The starting design was a helical minibinder of 92 residues, modelled against bacterial molybdopterin adenylyltransferase with its fourth and fifth helices forming most of the interface. All structures and binding effects described here were computed, and none was measured.

Target sequence: MKVVVVTISDRASRGAYEDLSGPEIERLVLARFPDAEVSRRVVPDEPESILAALEAGSAADVILTTGGTGLSPRDITPEVTREFCDRETPGIAEALRTQSYAETPAAMLSRGYAGLKGSCLVVNFPGSLKAGSRCMEVLGPVLDHALRMIRGEGH

Starting binder: MPPPRTAEELEPFAYLLVRRLLREYAANGDPEAEAALATARDLEDLFPVIGPEELEELWAEAEEEAGGPFPEEVQEAFDRVLQRIVDWHRRQ

In silico complex, binder last:
Amino acid sequence: MKVVVVTISDRASRGAYEDLSGPEIERLVLARFPDAEVSRRVVPDEPESILAALEAGSAADVILTTGGTGLSPRDITPEVTREFCDRETPGIAEALRTQSYAETPAAMLSRGYAGLKGSCLVVNFPGSLKAGSRCMEVLGPVLDHALRMIRGEGH
Amino acid sequence: MPPPRTAEELEPFAYLLVRRLLREYAANGDPEAEAALATARDLEDLFPVIGPEELEELWAEAEEEAGGPFPEEVQEAFDRVLQRIVDWHRRQ
Repeated sequence: MKVVVVTISDRASRGAYEDLSGPEIERLVLARFPDAEVSRRVVPDEPESILAALEAGSAADVILTTGGTGLSPRDITPEVTREFCDRETPGIAEALRTQSYAETPAAMLSRGYAGLKGSCLVVNFPGSLKAGSRCMEVLGPVLDHALRMIRGEGH
Repeated sequence: MPPPRTAEELEPFAYLLVRRLLREYAANGDPEAEAALATARDLEDLFPVIGPEELEELWAEAEEEAGGPFPEEVQEAFDRVLQRIVDWHRRQ
């Protein structure tokens, strides 16, 4: 399994602080899938930068993004992801929001998207360290099965 | 809650923003948020329950409510607070 983790953060991309969310998502992926190949990138909240990261990762089995899913004018990750993807997987995004909503109503303000680009699954996570961990608890158990379905290897 | 005008005003302001968020979590039954609200005395006491990304989101909302970005010295102080949160989490 090849996984690309993309952190979308203006401040982290310019070095104002060290990205914690990307490495934590990588750790969680490797804990569940020890043989996974994981790479990480940090990009600013710019449409062109986000799209370039998604395109660069499109040969992977999974792209996990963190950040840029809120209501700020600079939160554009869902729109870039939707334009990048061919098909929506709305049940994934709904499940992630539902789990987060159980802890805070602010979760309904998250605009995270999930979809397919060819055989690559792309999933938006909220940018918070705690929310990213919760999202992996939801997605992780079904990820291997989802990838087999995408490849046409079973049902 | 008045917007911060100086670097010195930032940390008290950020503390109140985080407490506001934690009250929402506690209202939905989050025991970690309840414990933090009961014991925290300053922003650093809240670092265990918040990451830099969550504080960034609260900050962006606060800037929108204030009608624009905060002064540069306030933004620089905020970047230093974000690094302090990162440093705290790395030591764990």

Binder helix 4 lay across target Arg11, Tyr17, Gly127 and Ser128, while helix 5 ran along target Arg11, Tyr17, Glu18 and Leu20. Helix 1 rested on target Thr104 and Pro105, and helix 2 reached target Lys130. Each mutant below carried swaps in the binder and was compared with the template, meaning the best design up to that point.

The first mutant combined p.Glu54Asn and p.Val86Tyr. Glu54 had rested on target Ser128, and Val86 on target Tyr17, Glu18 and Leu20. Carrying both swaps, the binder was predicted to attach less firmly. No reliable pose emerged. A bulky tyrosine may have crowded the target, but neither swap was tested alone.

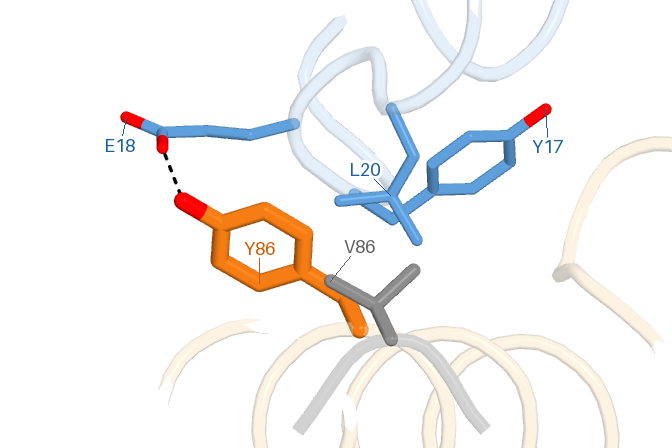
The p.Val86Tyr swap, old side chain gray and new one orange, with target Tyr17, Glu18 and Leu20 in blue. The close-ups each come from a single predicted structure, whose polar contacts are dashed; the description keeps to bonds found in a majority of the models.

Next came p.Glu32Asp, p.Glu64Arg and p.Asp79Ser. Glu32 had formed a salt bridge with target Lys130, and Asp79 with target Arg11; Glu64 had no stable partner. With these in place, predicted binding fell. The binder could not be placed with confidence, so disruption of those charge pairs was only a plausible cause.

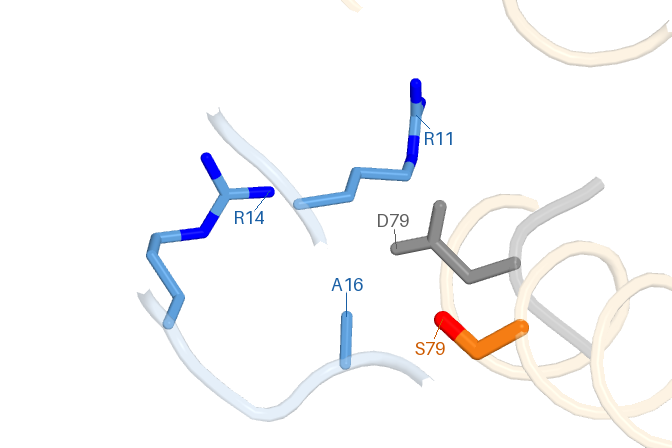
The p.Asp79Ser swap with target Arg11, Arg14 and Ala16.

Another mutant paired p.Glu53Met with p.Phe78Leu. Glu53 had hydrogen-bonded to target Ser21 and lain against Gly127 and Ser128, close to the target's negative Asp19. Phe78 had leaned on target Arg11. Against the template, the pair was predicted to be far better, and it was carried forward. Met53 lay on target Gly127, Leu78 still met target Arg11, and binder Glu56 gained a hydrogen bond to target Ser9. Relief of charge repulsion probably contributed, although the credit belonged to the pair.

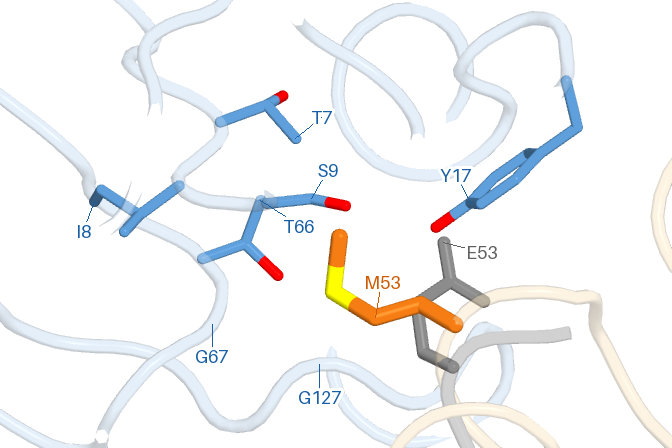
The p.Glu53Met swap with target Thr7, Ser9, Thr66 and Gly127.

The swaps p.Met53Phe and p.Asp79Leu replaced the methionine on target Gly127 and the aspartate that paired with target Arg11 and touched Ala16. Carrying them, the binder was expected to attach far less firmly. Its pose was uncertain. A rigid ring may have fitted poorly where flexible methionine sat, and leucine could not supply a salt bridge.

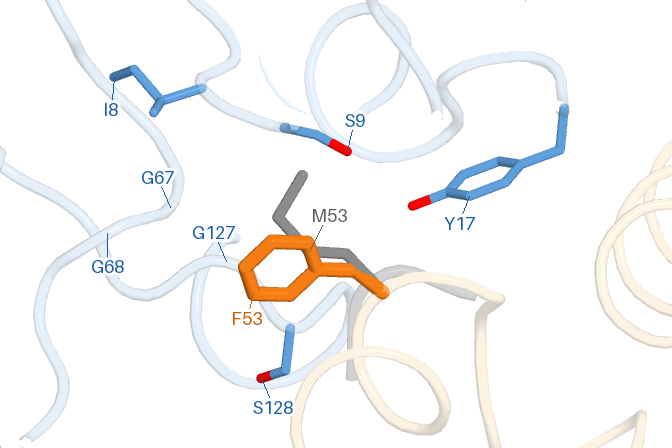
The p.Met53Phe swap with target Ser9, Gly67 and Gly127.

The swap p.Glu56Asn altered a glutamate that hydrogen-bonded to target Ser9 and Tyr17 and lay against Arg11. With it in place, modelled binding stayed about level, and the template was retained. Asn56 hydrogen-bonded to target Arg11 instead, perhaps offsetting the lost bonds.

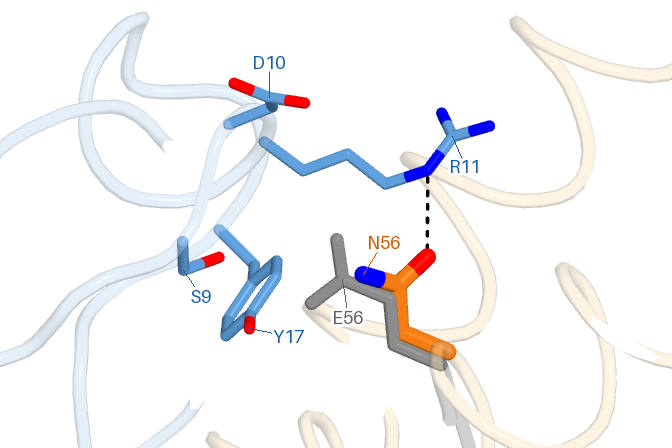
The p.Glu56Asn swap with target Ser9, Arg11 and Tyr17.

In p.Glu57Arg, the old glutamate had only grazed target Gly67, Gly68 and Gly127. The prediction placed this mutant above the template, which it replaced. Arg57 found no consistent partner in this model, so direct contacts did not explain the gain. A positive charge may have suited the acidic residues in this part of the target.

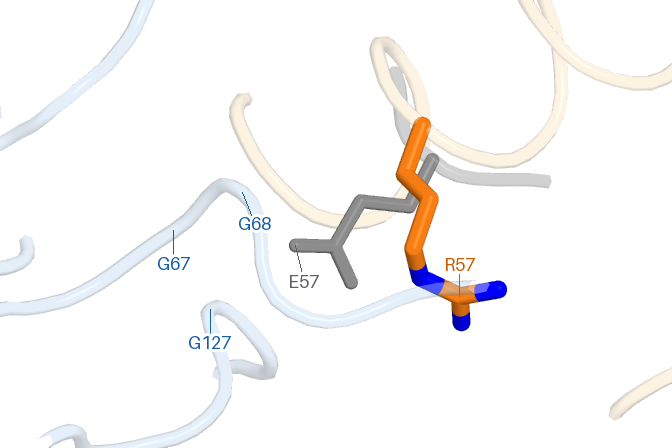
The p.Glu57Arg swap with target Gly67, Gly68 and Gly127.

The swap p.Val86Ala shortened the side chain lying on target Tyr17, Glu18 and Leu20. Carrying it, the binder was predicted to attach about as firmly, and valine stayed. Ala86 reached only target Leu20, suggesting that valine's other contacts added little.

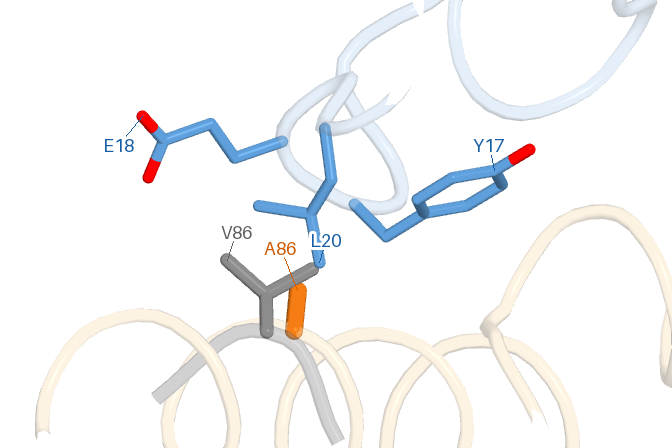
The p.Val86Ala swap with target Tyr17, Glu18 and Leu20.

A triple mutant joined p.Ile50Met, p.Glu64Asp and p.Leu78Lys. Ile50 had brushed target Leu129, Glu64 had come to rest on target Pro73, and Leu78 lay on target Arg11. With all three in place, computed binding fell sharply. Met50 remained marginal, Asp64 lost the proline, and Lys78 put a positive charge beside target Arg11, which lost hydrogen bonds to binder Glu56 and Gln75. Repulsion there was a likely cause, though it was not isolated.

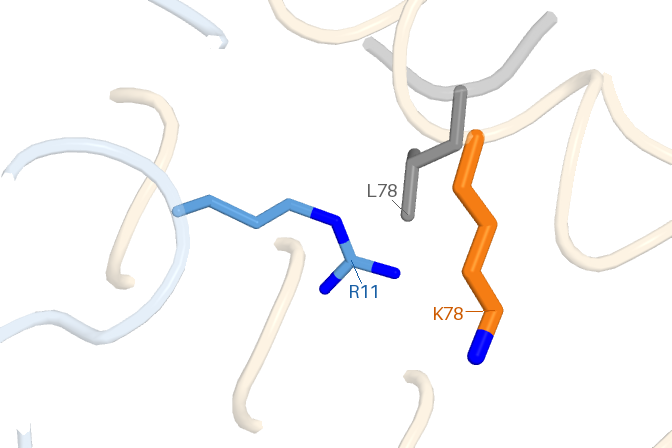
The p.Leu78Lys swap with target Arg11.

The swap p.Glu56Thr replaced the glutamate bonded to target Ser9, Tyr17 and the backbone of Arg11. Relative to the template, the predicted result was worse. Thr56 scarcely reached target Arg11, and binder Leu78 lost its contact with that arginine. The short, branched side chain apparently offered no substitute bond of the kind asparagine had made.

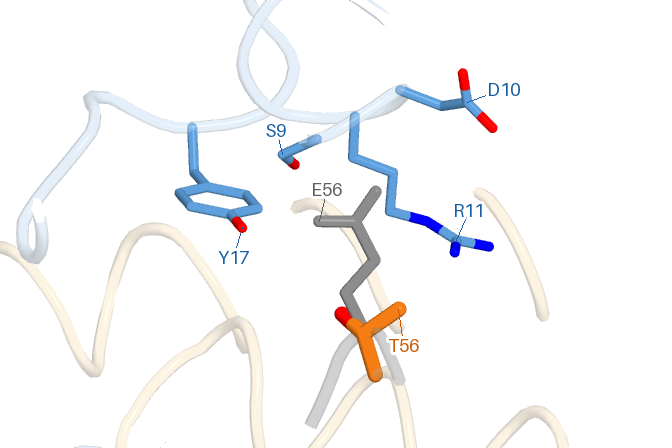
The p.Glu56Thr swap with target Ser9, Arg11 and Tyr17.

In p.Arg90Tyr, the old arginine had lain against target Glu18 in a salt bridge. Carrying tyrosine, the binder was expected to attach less firmly. Tyr90 hydrogen-bonded to target Glu18 and also touched target Leu20, but these contacts seemingly did not repay the loss of charge pairing.

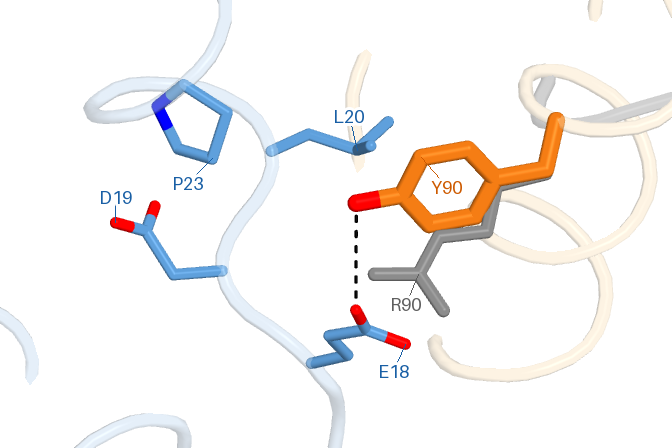
The p.Arg90Tyr swap with target Glu18 and Leu20.

Then p.Glu61Asp was combined with p.Arg90Lys. Glu61 had no lasting contact, while Arg90 paired with target Glu18. With both in place, predicted binding rose, and this mutant became the template. Lys90 preserved the salt bridge, and Asp61 just brushed target Ser72. Such small differences did not show which swap helped, or why.

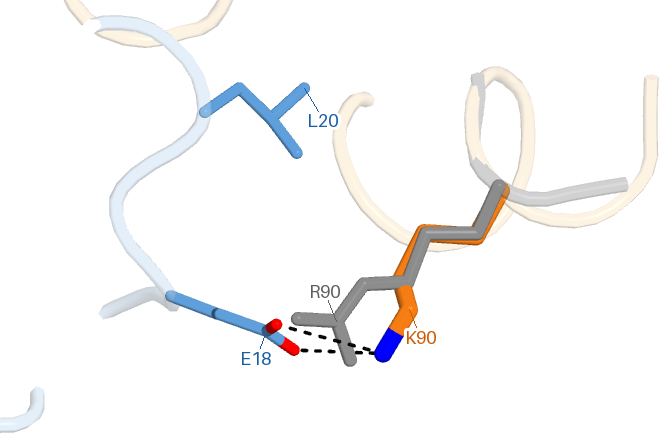
The p.Arg90Lys swap with target Glu18 and Leu20.

The swap p.Glu56Asp shortened the acid bonded to target Ser9, Tyr17 and the Arg11 backbone. The computed comparison put it below the template. Asp56 formed a salt bridge with target Arg11 but gave up those hydrogen bonds. Keeping the charge was evidently insufficient, yet length alone was no explanation, since the similarly short asparagine had been tolerated in an earlier template.

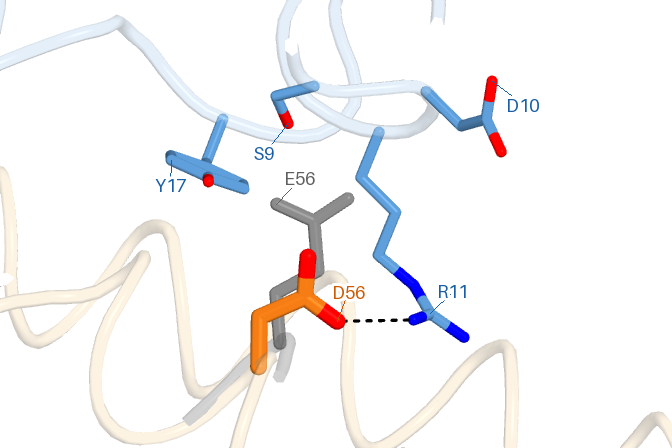
The p.Glu56Asp swap with target Ser9, Arg11 and Tyr17.

On helix 1, p.Asn28Ile replaced an asparagine that touched target Glu103, Thr104 and Pro105 and hydrogen-bonded to the Glu103 backbone. Carrying isoleucine, the binder was predicted to attach more firmly, and the swap was kept. Ile28 settled on target Pro105 and Ala106, while binder Tyr25 shifted from target Thr104 to Ala106. This nonpolar patch probably suited a hydrocarbon side chain better than an amide.

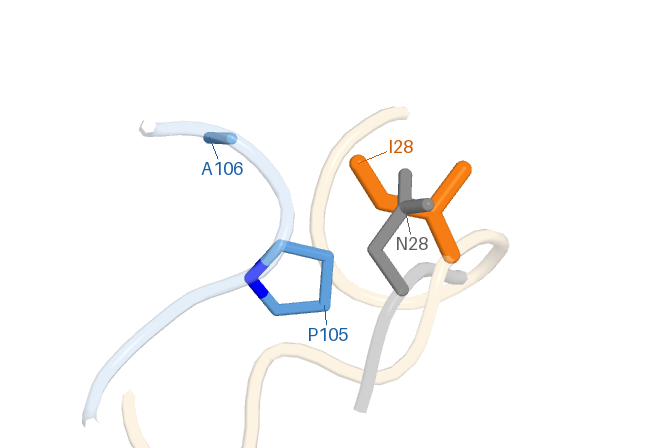
The p.Asn28Ile swap with target Pro105 and Ala106, the old binder overlaid on the new pose.

In p.Leu82Val, the old leucine had rested against target Tyr17. With valine in place, modelled binding fell steeply. Val82 still touched that tyrosine, so the contacts alone did not account for the drop. A shorter side chain may have covered the ring less snugly, and valine is also less favorable in a helix.

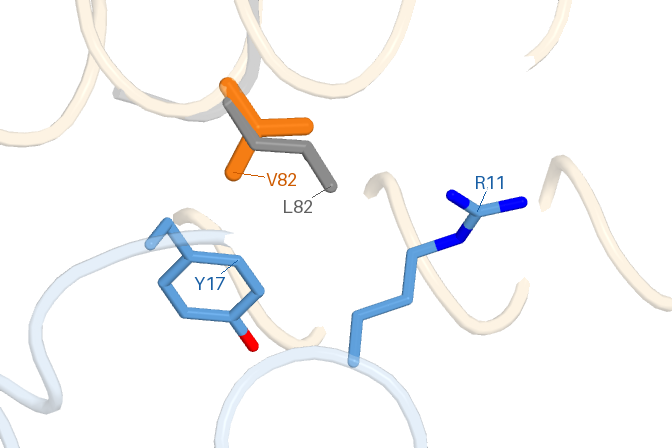
The p.Leu82Val swap with target Arg11 and Tyr17.

The next mutant joined p.Met53Thr and p.Arg57Asn. In this template, Met53 touched target Thr7 and Gly127, while Arg57 formed salt bridges with target Asp45 and Asp75 and lay against target Ser72 and the like-charged Arg74. Set against the template, the mutant was predicted to be far worse. Thr53 hydrogen-bonded to target Tyr17, and Asn57 made a backbone hydrogen bond with target Arg74. These probably could not replace the nonpolar packing and charge pairs, though each swap's share was unknown.

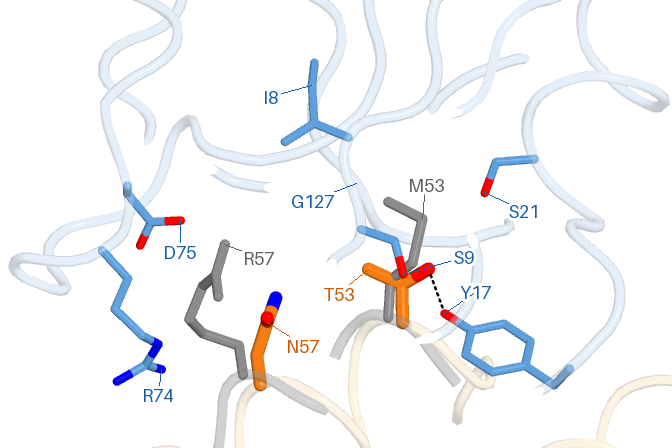
The p.Met53Thr and p.Arg57Asn swaps with target Tyr17, Arg74, Asp75 and Gly127.

Another mutant combined p.Pro48Gln, p.Trp59Phe and p.Lys90Arg. Pro48 had no regular partner, Trp59 skimmed target Arg11, and Lys90 paired with target Glu18 and touched Leu20. Carrying these swaps, the binder was expected to attach more firmly, and all three entered the template. Gln48 grazed target Lys130, Phe59 still skimmed target Arg11, and Arg90 kept the salt bridge. Binder Gln83 gained a hydrogen bond to target Glu18, which may have helped, but no single swap could be credited.

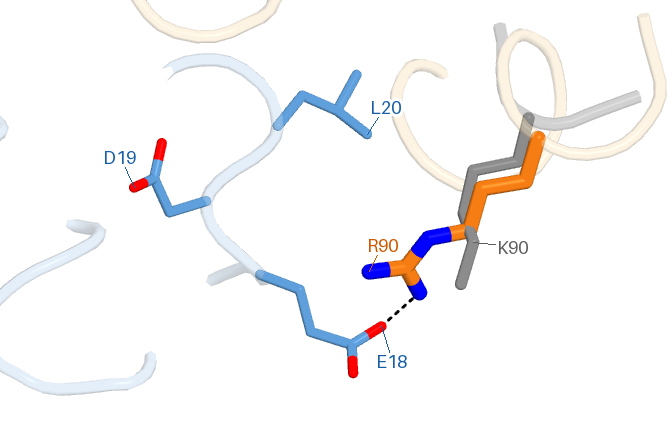
The p.Lys90Arg swap with target Glu18, Asp19 and Leu20.

The swaps p.Tyr25Phe and p.Ile28Leu changed the tyrosine on target Ala106 and the isoleucine on target Pro105 and Ala106. With both in place, predicted binding stayed roughly level, leaving the template unchanged. Phe25 still met target Ala106, and Leu28 met only Pro105. The patch appeared to accept similar nonpolar shapes.

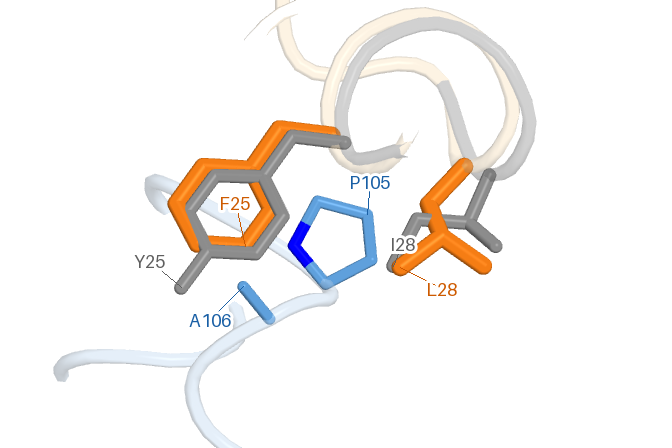
The p.Ile28Leu and p.Tyr25Phe swaps with target Pro105 and Ala106.

On helix 4, p.Met53Arg, p.Glu56Gln and p.Phe59Leu came together. Met53 had nestled among target Thr7, Ser9, Thr66 and Gly127. Glu56 had bonded to target Ser9, Tyr17 and the backbones of Asp10 and Arg11, and Phe59 had lightly touched that arginine. Compared with the template, the mutant was computed to be far worse. No trustworthy pose was found. Forcing a large, charged side chain into methionine's niche was one possible cause.

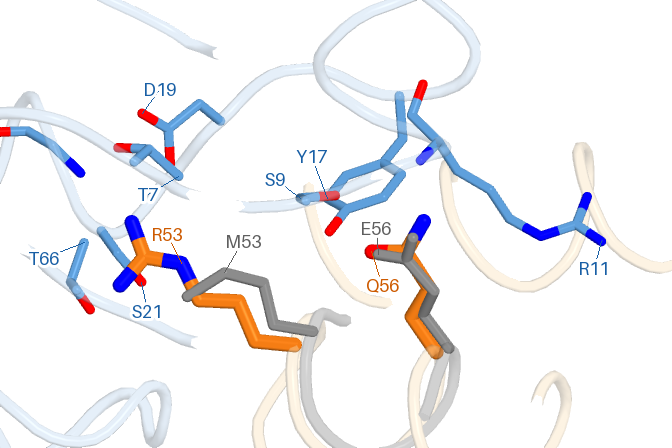
The p.Met53Arg and p.Glu56Gln swaps with target Thr7, Ser9, Arg11 and Tyr17, the mutant overlaid on the template's pose.

The best design overall carried p.Asn28Ile, p.Pro48Gln, p.Glu53Met, p.Glu57Arg, p.Trp59Phe, p.Glu61Asp and p.Phe78Leu, with position 90 back at arginine. It was predicted to bind far better than the start, through a confidently modelled interface.

Final binder: MPPPRTAEELEPFAYLLVRRLLREYAAIGDPEAEAALATARDLEDLFQVIGPMELERLFADAEEEAGGPFPEEVQEALDRVLQRIVDWHRRQ

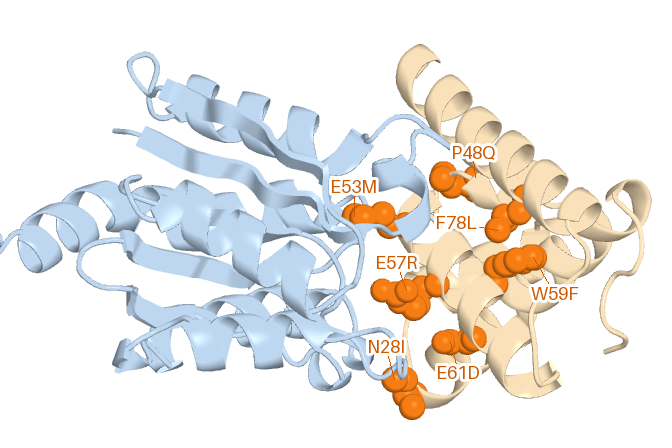
The whole final complex, target pale blue and binder pale orange, with side chains that differ from the start as orange spheres.

On binder helix 4, the predictions favored flexible, nonpolar Met53 against target Thr7 and Gly127, although that position was only ever changed alongside others. They also favored Glu56 for hydrogen bonds to target Ser9 and Tyr17, with asparagine tolerated, and positive Arg57 near target Asp45 and Asp75. On helix 5, the preferred pattern was Leu82 on target Tyr17, nonpolar Leu78 and acidic Asp79 at target Arg11, and arginine or lysine at position 90 facing target Glu18. Helix 1 did best with a hydrophobic residue at position 28 over target Pro105, while position 86 accepted valine or alanine.

The predictions argued against threonine or aspartate at binder position 56, valine at 82 and tyrosine at 90. Less directly, through combined swaps, they also disfavored charged, small polar or aromatic residues at 53, a positive charge at 78, and loss of the acid at 79.